Researcher: The target is a ribosomal protein S18 acetylase RimI-like enzyme from Streptomycetaceae.

Target sequence: MEMRSRLEQANDNAAAFWLGQARVHGWEHIRSAGYTAVRCARDAADAHRVVITRPYGEAGELVAELTELFRTWGTVQLCLEDPYGGLDLARFGREASLQMAVMAREPEDASGLGISDRTAAGLTVDEVRDDEDLAAVERAVVEGFPVAARQPWVRGELLPPGLLTLPGYRAWLGRVDGRPAGGCMTYDDGETVGVYWVATLPEHRSQGIARAAVAEALAAHPGRVTTLVATLLGEPLYRRLGFTEQGVTRWWR

Starting minibinder: MSEERRRQLRELLRAYERLVEDNTPENYREVRRILDEMDDDTLEDLATIVQEGDFGTVKALEDMLR

Predicted structure:
Amino acid sequence: MEMRSRLEQANDNAAAFWLGQARVHGWEHIRSAGYTAVRCARDAADAHRVVITRPYGEAGELVAELTELFRTWGTVQLCLEDPYGGLDLARFGREASLQMAVMAREPEDASGLGISDRTAAGLTVDEVRDDEDLAAVERAVVEGFPVAARQPWVRGELLPPGLLTLPGYRAWLGRVDGRPAGGCMTYDDGETVGVYWVATLPEHRSQGIARAAVAEALAAHPGRVTTLVATLLGEPLYRRLGFTEQGVTRWWR
Amino acid sequence: MSEERRRQLRELLRAYERLVEDNTPENYREVRRILDEMDDDTLEDLATIVQEGDFGTVKALEDMLR
């Protein structure tokens, strides 16, 4: 019998995904029983990250703890994921997102996963195996996500080569007629596989890139539960790929 | 962009604006209903144009409609 819900597995995967980036970048981090926090030590362009991983008892006490952390760290930009809905950071000048689905895909839901005919449309998706392909995925993420604070793209600032040398990190590059067009990343924490950074360059939209990249990433992890957080507008795409809602999160910035 | 896609995006933008102004289950379901009627290419575009926690969505939709 599994001891963690799919929601808890998704939260834990996301926390671990950011901790790995903290190690590559040399960022300070905190691992608490109910959350993980990661500090962007020298560059406020990347939001400081907090992932709430377990239900909390006294929301007011947790808010006080977190706002003191933000003061100590000098936090300017924040991305705090609250999948339990009890935190209120508005009086501290933070803004909450709309509801976003925390989603999971069961292994037995592989039916309907497109075996995409990538070659028929000039579209290919390949796992990243070298620095040039990693830089191409990074560019697609920076420009297509977009990561507004990272404009213009500078190679290695978001996805340094050391990231893919850590266990569990993988990336996929989509190309149209041989040109980089989009991609995504996954993180395997030993329990689930999380999907992150799904992006398409603006000039390559409506060509099935994001769907193909995610489908290829899923096919590369057969028999695994996969997890992600979907924006309200992105949720239908992931439902069509076999993901189902496990909980609702709101992000604070 | 096709005329049908443009009409669907306008409907989505208005429903999304109502949801932002008044975050009720009814307004949330209306946005989901509109999205469920869209084709895969449109859904893919919507999934990839605003990724930073849904905070830029109104502007992104307005930009698509210009």
């Amino acid at each position: 019998m599994e001891m963690r819900s799919r929601l808890e597995q998704a939260n834990d995967n996301a926390a671990a995904f950011w901790l790995g980036q903290a190690r590559v970048h040399g960022w300070e981090h905190i691992r608490s029983a109910g959350y993980t926090a990661v500090r962007c030590a020298r560059d406020a362009a990347d939001a400081h990250r907090v992932v709430i991983t377990r239900p909390y008892g006294e929301a007011g006490e947790l808010v006080a703890e977190l706002t003191e952390l933000f003061r100590t760290w000098g936090t300017v930009q924040l991305c705090l994921e609250d999948p339990y809905g009890g935190l209120d950071l508005a009086r501290f000048g933070r803004e909450a997102s709309l509801q976003m689905a925390v989603m999971a895909r069961e292994p037995e839901d592989a039916s309907g996963l497109g075996i995409s005919d990538r070659t028929a449309a000039g579209l290919t998706v390949d796992e990243v195996r070298d620095d040039e392909d990693l830089a191409a995925v990074e560019r697609a993420v920076v420009e297509g996500f977009p990561v507004a604070a990272r404009q213009p793209w500078v190679r290695g600032e978001l996805l340094p080569p050391g990231l893919l040398t850590l266990p569990g990190y993988r990336a996929w590059l989509g190309r149209v007629d041989g040109r980089p067009a989009g991609g995504c990343m996954t993180y395997d924490d030993g329990e689930t596989v999380g999907v992150y950074w799904v992006a398409t360059l603006p000039e390559h939209r409506s060509q099935g890139i994001a769907r193909a990249a995610v489908a290829e990433a899923l096919a590369a992890h057969p028999g695994r539960v996969t997890t992600l957080v979907a924006t309200l507008l992105g949720e239908p795409l992931y439902r069509r790929l076999g993901f189902t809602e496990q909980g609702v999160t709101r992000w604070w910035r | 962009m096709s005329e049908e896609r443009r009409r669907q995006l306008r409907e989505l933008l208005r429903a999304y604006e109502r949801l932002v102004e008044d975050n009720t289950p009814e307004n949330y379901r209306e946005v989901r209903r509109i999205l469920d009627e869209m084709d895969d290419d449109t859904l893919e575009d919507l999934a990839t144009i605003v990724q930073e926690g849904d905070f830029g969505t109104v502007k992104a939709l307005e930009d698509m409609l210009r």

Modeller: All structures here, and all verdicts on whether binding rises, falls or holds, are computed rather than measured.

Researcher: Judge the D36→A + D41→N + E44→D + V50→G variant: does binding drop?

Modeller: No, predicted binding climbs, and this becomes the running best. The shorter D44 hydrogen-bonds to the backbone of target A210 and R211 rather than G208 through A210, at a helix start, which generally suits a carboxylate. N41 gains a bond to the target's S206 backbone, and G50 a backbone bond to target F145. Together these apparently outweigh losing D36's salt bridge to target R239.

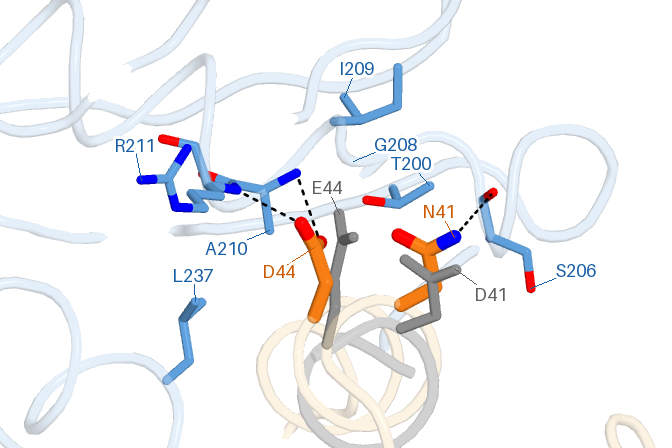
E44→D and D41→N near target S206, A210 and R211, with old side chains gray, new ones orange and target residues blue. These views use one predicted model apiece and draw its polar contacts as dashes; only those that persist from model to model count as bonds in the text.

Researcher: Identify the impact of D44→Y + A47→V on binding strength.

Modeller: Predicted strength decreases, so neither is kept. In binder helix 3, Y44 lies against target G208, R211 and L237 but gives up aspartate's backbone hydrogen bonds, while V47 adds contact with target G234. The extra bulk probably cannot replace those bonds.

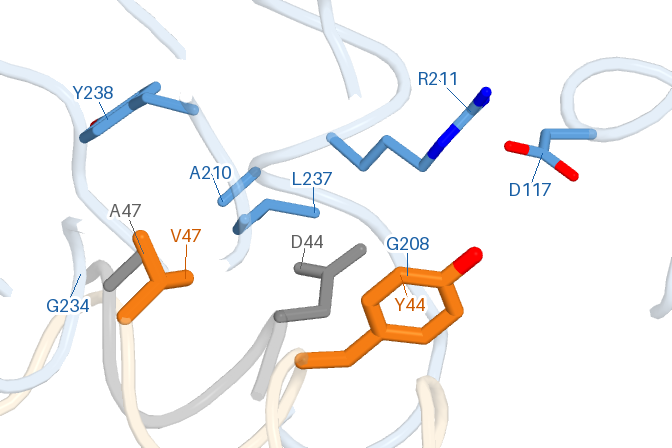
D44→Y and A47→V beside target G208, R211, G234 and L237.

Researcher: Does V31→A + N41→L leave the target bound more firmly than the running best does?

Modeller: No, far less firmly in the prediction, and the pose shifts. A31 in binder helix 2 nearly loses target L232. L41 cannot make asparagine's hydrogen bond to target S206 and meets target R118 instead. Either loss could be responsible.

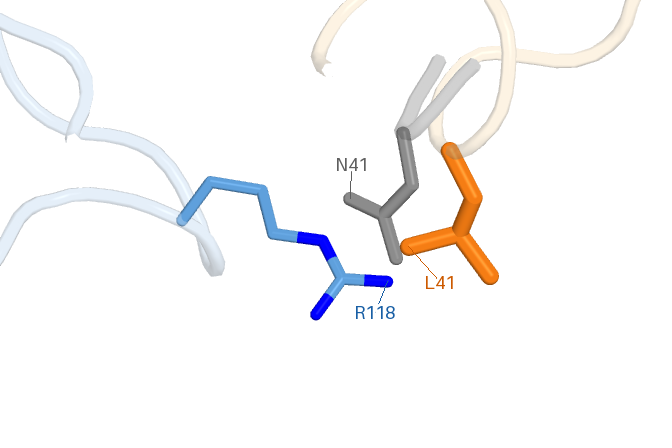
N41→L near target R118, with the old binder laid onto the new pose.

Researcher: Would L35→E + D40→E + D45→G + D54→S be a gain or a loss?

Modeller: Neither; predicted binding is about the same, and the running best stands. E35 loses target L233, G45 gives up hydrogen bonds to target S206, and E40 switches its salt bridge from target R240 to R211. In the binder's loop, S54 gains target M100 and L232. Gains may offset losses, or the lost contacts may matter little.

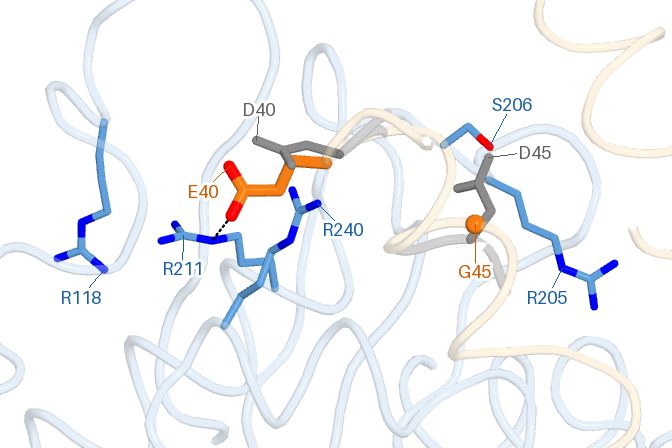
D40→E and D45→G with target R205, S206, R211 and R240.

Researcher: Tell me whether L19→M + V20→W + L35→V + L61→V gains or loses affinity.

Modeller: It loses a great deal of predicted affinity. M19 and W20 in binder helix 1 rest on target L98, and V35 keeps leucine's partners. V61 in helix 4, however, only grazes target L233, and binder R32 nears the like-charged target R239. These modest contact changes do not fully explain so large a fall.

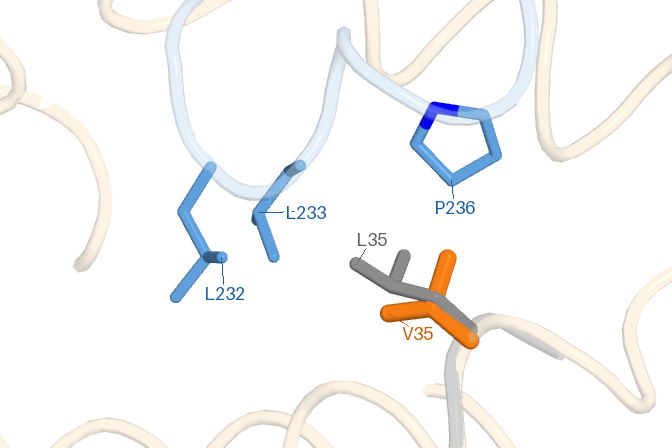
L35→V beside target L232, L233 and P236.

Researcher: Judge D40→V + L61→K: does binding drop?

Modeller: Yes, predicted binding drops sharply, with a shifted pose. V40 still touches target R240 but cannot form aspartate's salt bridge, and K61 leaves target L233. Removing a charge pair and putting a charge at a hydrophobic contact are both plausible causes.

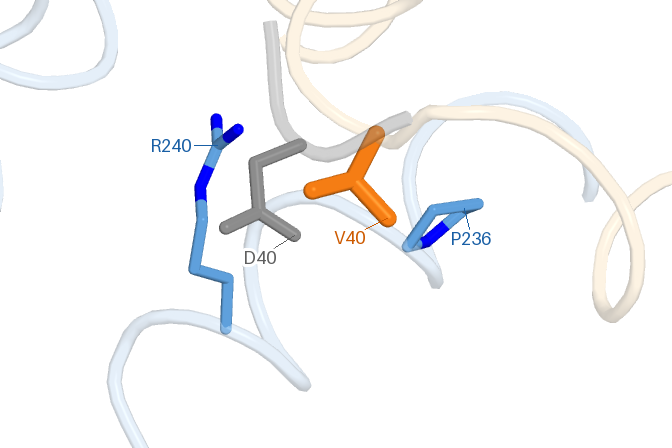
D40→V near target P236 and R240, with the old binder laid onto the new pose.

Researcher: What is the impact of L43→Y + D44→Y + A47→Q + M64→K on binding strength?

Modeller: Computed strength decreases greatly. Y44 abandons the target's helix start for R118, Q47 loses alanine's close fit against target L237 and Y238, and K64 leaves target R205. Y43 retains its partners and adds target L237. The binder moves, suggesting that this face of helix 3 cannot take so much bulk.

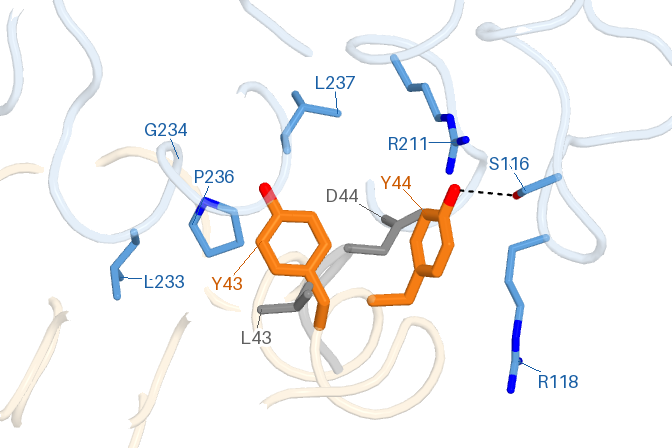
D44→Y and L43→Y near target R118, P236 and L237, with the old binder laid onto the new pose.

Researcher: Is the target held more firmly with E37→P + I49→N than by the running best?

Modeller: Yes, more firmly by prediction, and both mutations carry forward into the new running best. Neither loop position makes much contact before or after. Elsewhere, binder A47 gains a backbone hydrogen bond to target Y238 and binder Q51 engages target R49 and Y196, while binder G50 loses its bond to target F145. The benefit may be indirect, through loop shape.

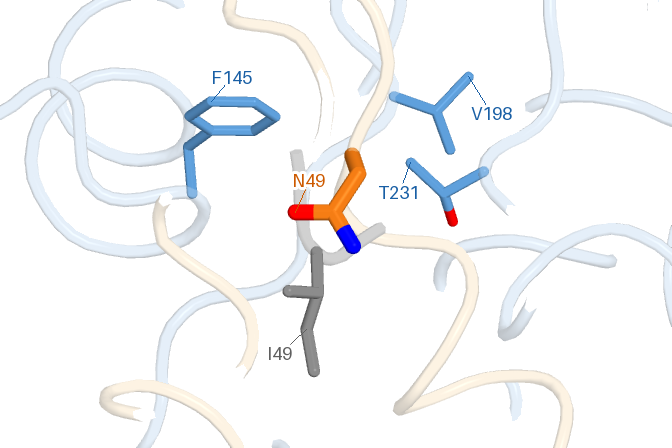
I49→N near target F145, V198 and T231, with the old binder laid onto the new pose.

Researcher: Would L35→M + D54→E be a gain or a loss?

Modeller: A predicted loss. M35 still meets target L233 and P236. The longer E54 moves its hydrogen bond from the backbone of target L98 to that of L232, and binder Y16 slips off target L233. Aspartate may fit the present loop better, though this step does not separate the mutations.

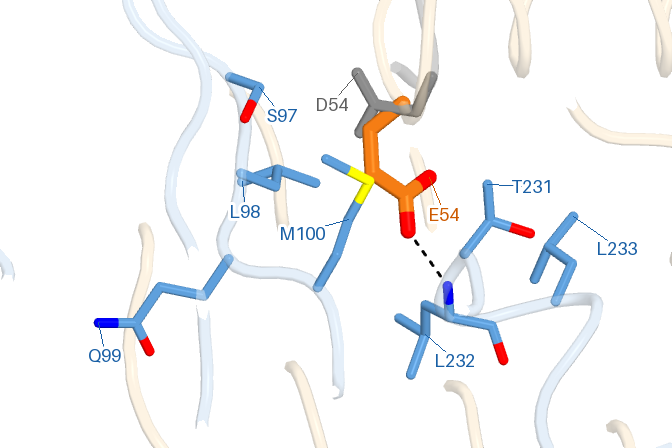
D54→E among target S97, L98, M100 and L232.

Researcher: Does L35→I + D45→E + G53→Y + F55→L gain or lose affinity?

Modeller: It loses modelled affinity heavily, and the pose changes. F55 in binder helix 4 covers target E95, A96, S97 and R253, whereas L55 finds no lasting partner. Y53 reaches target W251 and R253, E45 loses the bond to the target's S206 backbone, and I35 keeps its contacts. Losing the ring or the flexible glycine could be the cost.

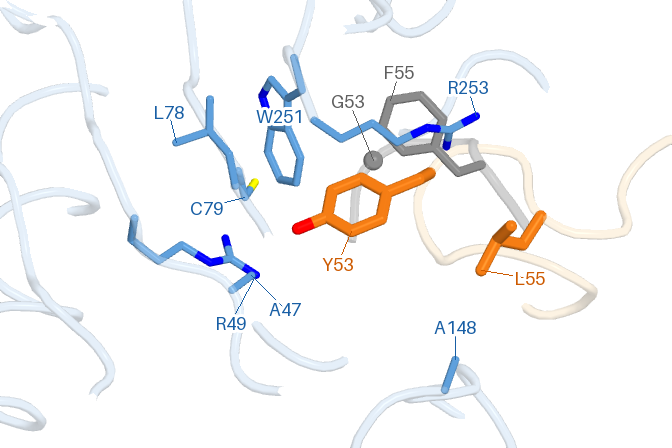
G53→Y and F55→L with target R49, W251 and R253.

Researcher: Judge L19→V + Y28→A + E52→K + D54→N: does binding drop?

Modeller: Yes, it is predicted to drop. A28 forfeits tyrosine's hold on target L98, Q99 and L232. K52 reverses the charge that pairs with target R49 and touches only target P146. N54 loses its bond to the target's L98 backbone, although V19 stays against that residue. The penalty may well be shared.

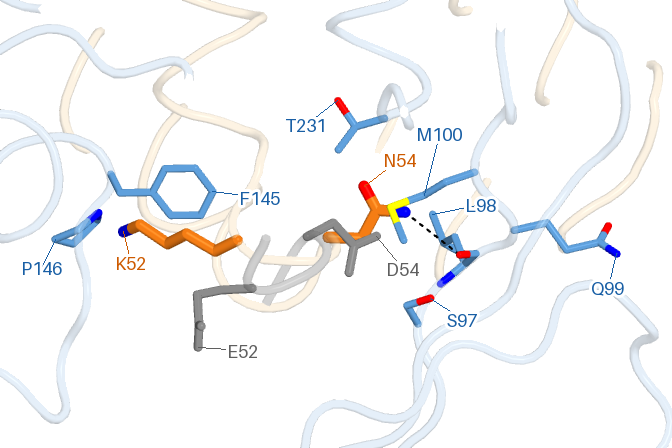
D54→N and E52→K near target L98, M100, P146 and T231.

Researcher: Identify the impact of Y16→R + N23→G + E52→K + M64→F.

Modeller: Predicted binding strength decreases steeply. R16 keeps target L98 but loses L233, a hydrophobic surface likely better served by a ring. K52 trades the salt bridge with target R49 for one with target D46. F64 stays on target R205, and G23 gives up only a faint contact. A replacement charge pair does not rescue the combination.

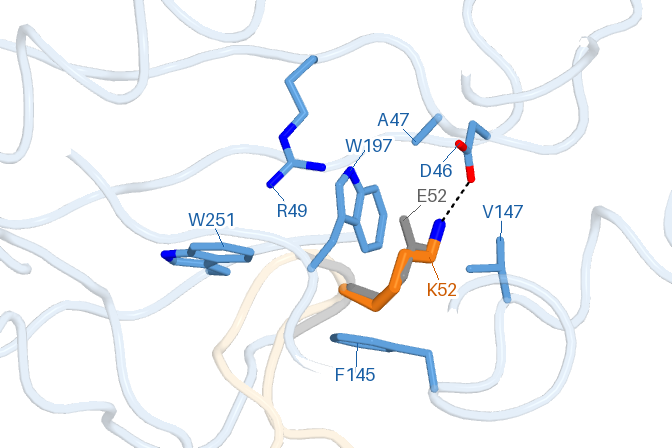
E52→K with target D46, R49, F145 and W197.

Researcher: Does E52→M + D54→E hold the target more firmly than the running best?

Modeller: No, less firmly, as modelled. M52 keeps the target's aromatic F145 and W197 but loses V147 and the R49 salt bridge. E54 again switches its hydrogen bond from target L98 to L232, and binder Y16 again loses target L233. That repetition casts suspicion on E54 without isolating it.

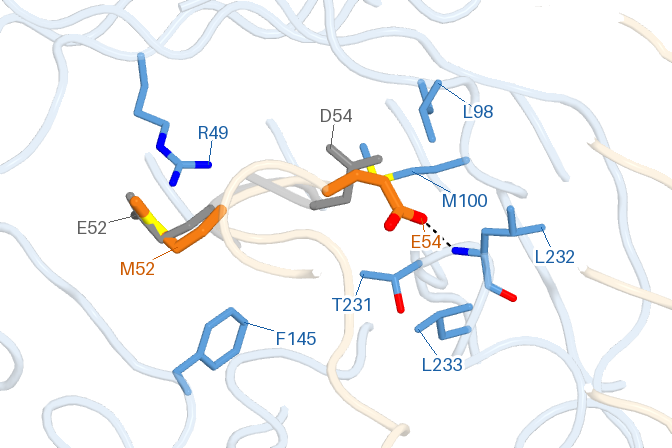
D54→E and E52→M near target R49, L98, F145 and L232.

Researcher: Would M38→A + D45→E + T48→G + F55→W be a gain or a loss?

Modeller: A large predicted loss, with the binder repositioned. W55 holds none of phenylalanine's contacts, so being aromatic may not be enough. G48 exchanges contact with target F145 for a backbone bond to target R205. E45 retains only a hydrogen bond to target S206, while A38 preserves the backbone bond to target R240.

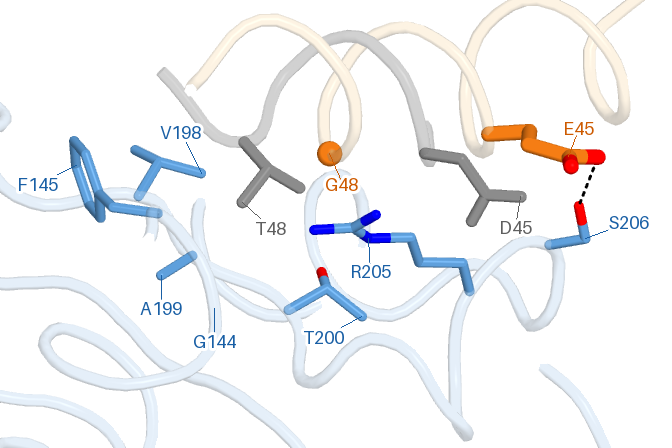
T48→G and D45→E beside target F145, R205 and S206.

Researcher: Tell me whether R32→F + D44→E + F55→M + L61→I gains or loses affinity.

Modeller: It is expected to lose much of its affinity. F32 cannot keep arginine's salt bridge to target E235, and M55 comes away from the target. E44 bonds to the backbone of target G208 instead of I209, A210 and R211, while I61 remains on target L233. With several anchors disturbed, no single mutation can be blamed.

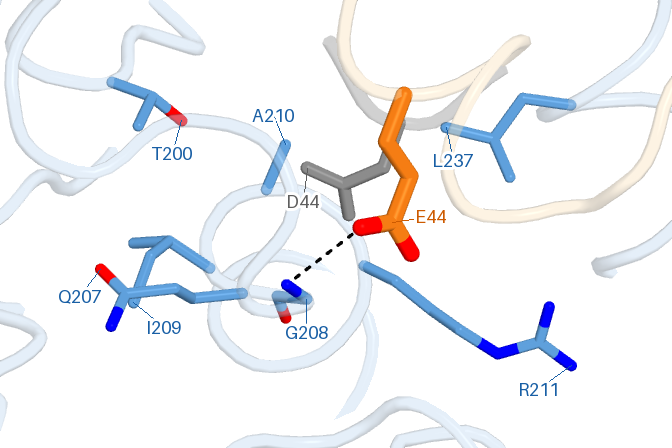
D44→E at target G208, I209, A210 and R211.

Researcher: Judge N23→A + L43→A + G53→D + L61→F: does binding drop?

Modeller: Yes, computed binding drops a long way. A43 lacks leucine's reach to target P236 and R240. Binder positions 23 and 53 make only glancing contact before and after, and F61 still meets target L233. The lost leucine is a plausible cause, though replacing the loop glycine could also strain the binder.

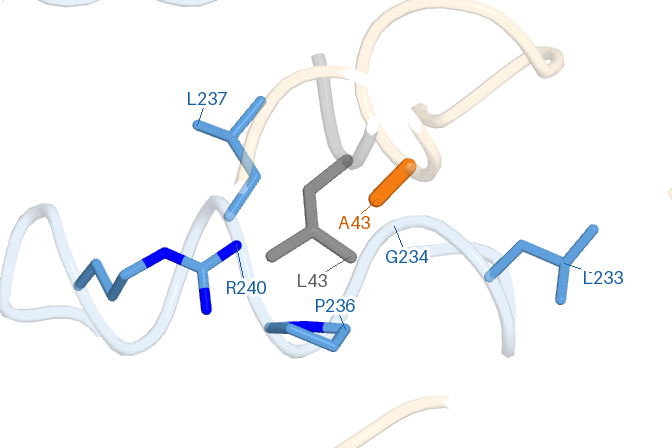
L43→A facing target L233, P236, L237 and R240.

Researcher: How does D45→Q + A47→T + Q51→I + E52→D affect binding strength?

Modeller: Predicted strength decreases greatly, and the pose shifts. I51 leaves target R49, Y196 and W197 for M100 and W251, while D52 pairs with target R253 instead of R49. T47 loses target L237 and Y238, and Q45 merely brushes target S206. The loop's new partners appear to be poor substitutes.

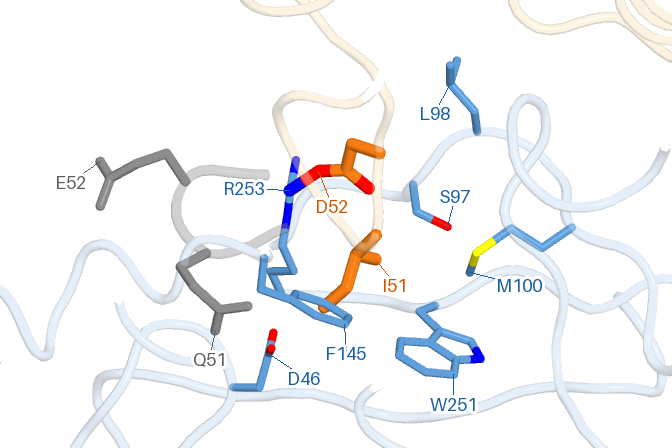
Q51→I and E52→D near target M100, W251 and R253, with the old binder laid onto the new pose.

Researcher: Does N41→H + G50→L + D54→Q + M64→W leave the target bound more firmly than the running best does?

Modeller: No, the prediction is far less firmly. H41 loses the hydrogen bond to the target's S206 backbone, Q54 loses target S97, and W64 leaves target R205. L50 gains closer contact with target F145, but binder Q51 loses its bond to target R49. Every replacement is larger, so crowding is a possible explanation.

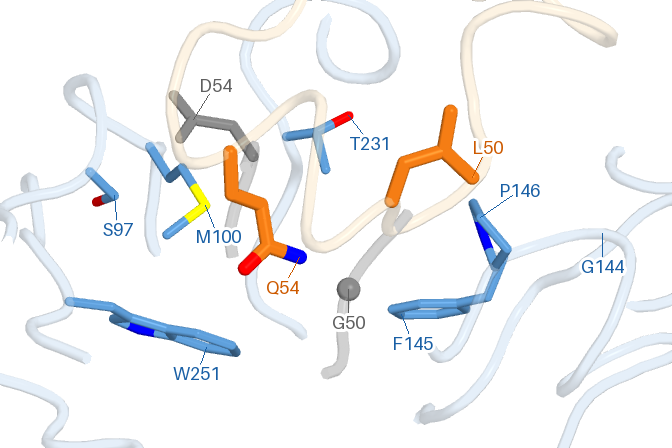
D54→Q and G50→L with target S97, F145 and T231.

Researcher: Which design is best overall?

Modeller: The one from step 8, carrying D36→A + E37→P + D41→N + E44→D + I49→N + V50→G. It is predicted to bind better than the start, with a confidently modelled interface.

Its sequence: MSEERRRQLRELLRAYERLVEDNTPENYREVRRILAPMDDNTLDDLATNGQEGDFGTVKALEDMLR

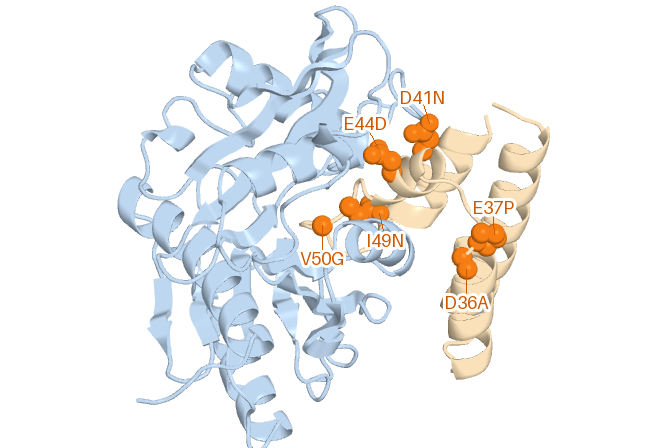
The final complex, with the target pale blue, the binder pale orange and side chains that differ from the start as orange spheres.

Researcher: What does this target want from a binder?

Modeller: The predictions favor hydrophobic cover for target L98, L232, L233, P236 and L237, supplied by binder Y16, Y28, V31, L43, L61 and a small A47. They also favor phenylalanine at binder 55, against target E95 through S97 and R253.

Among polar contacts, they favor a short aspartate at binder 44 for the target's I209 through R211 backbone, N41 for target S206, and D54 for the target's L98 backbone. Charges are best matched: binder R32 with target E235, binder D40 with target R211 and R240, and binder E52 with target R49. The preferred binder loops carry P37, N49 and G50.

The predictions disfavor bulk at binder 44 and 47, positive charge at 16, 52 or 61, trimming the hydrophobic anchors, and replacing F55. Because every step combines mutations, each of these preferences remains an inference.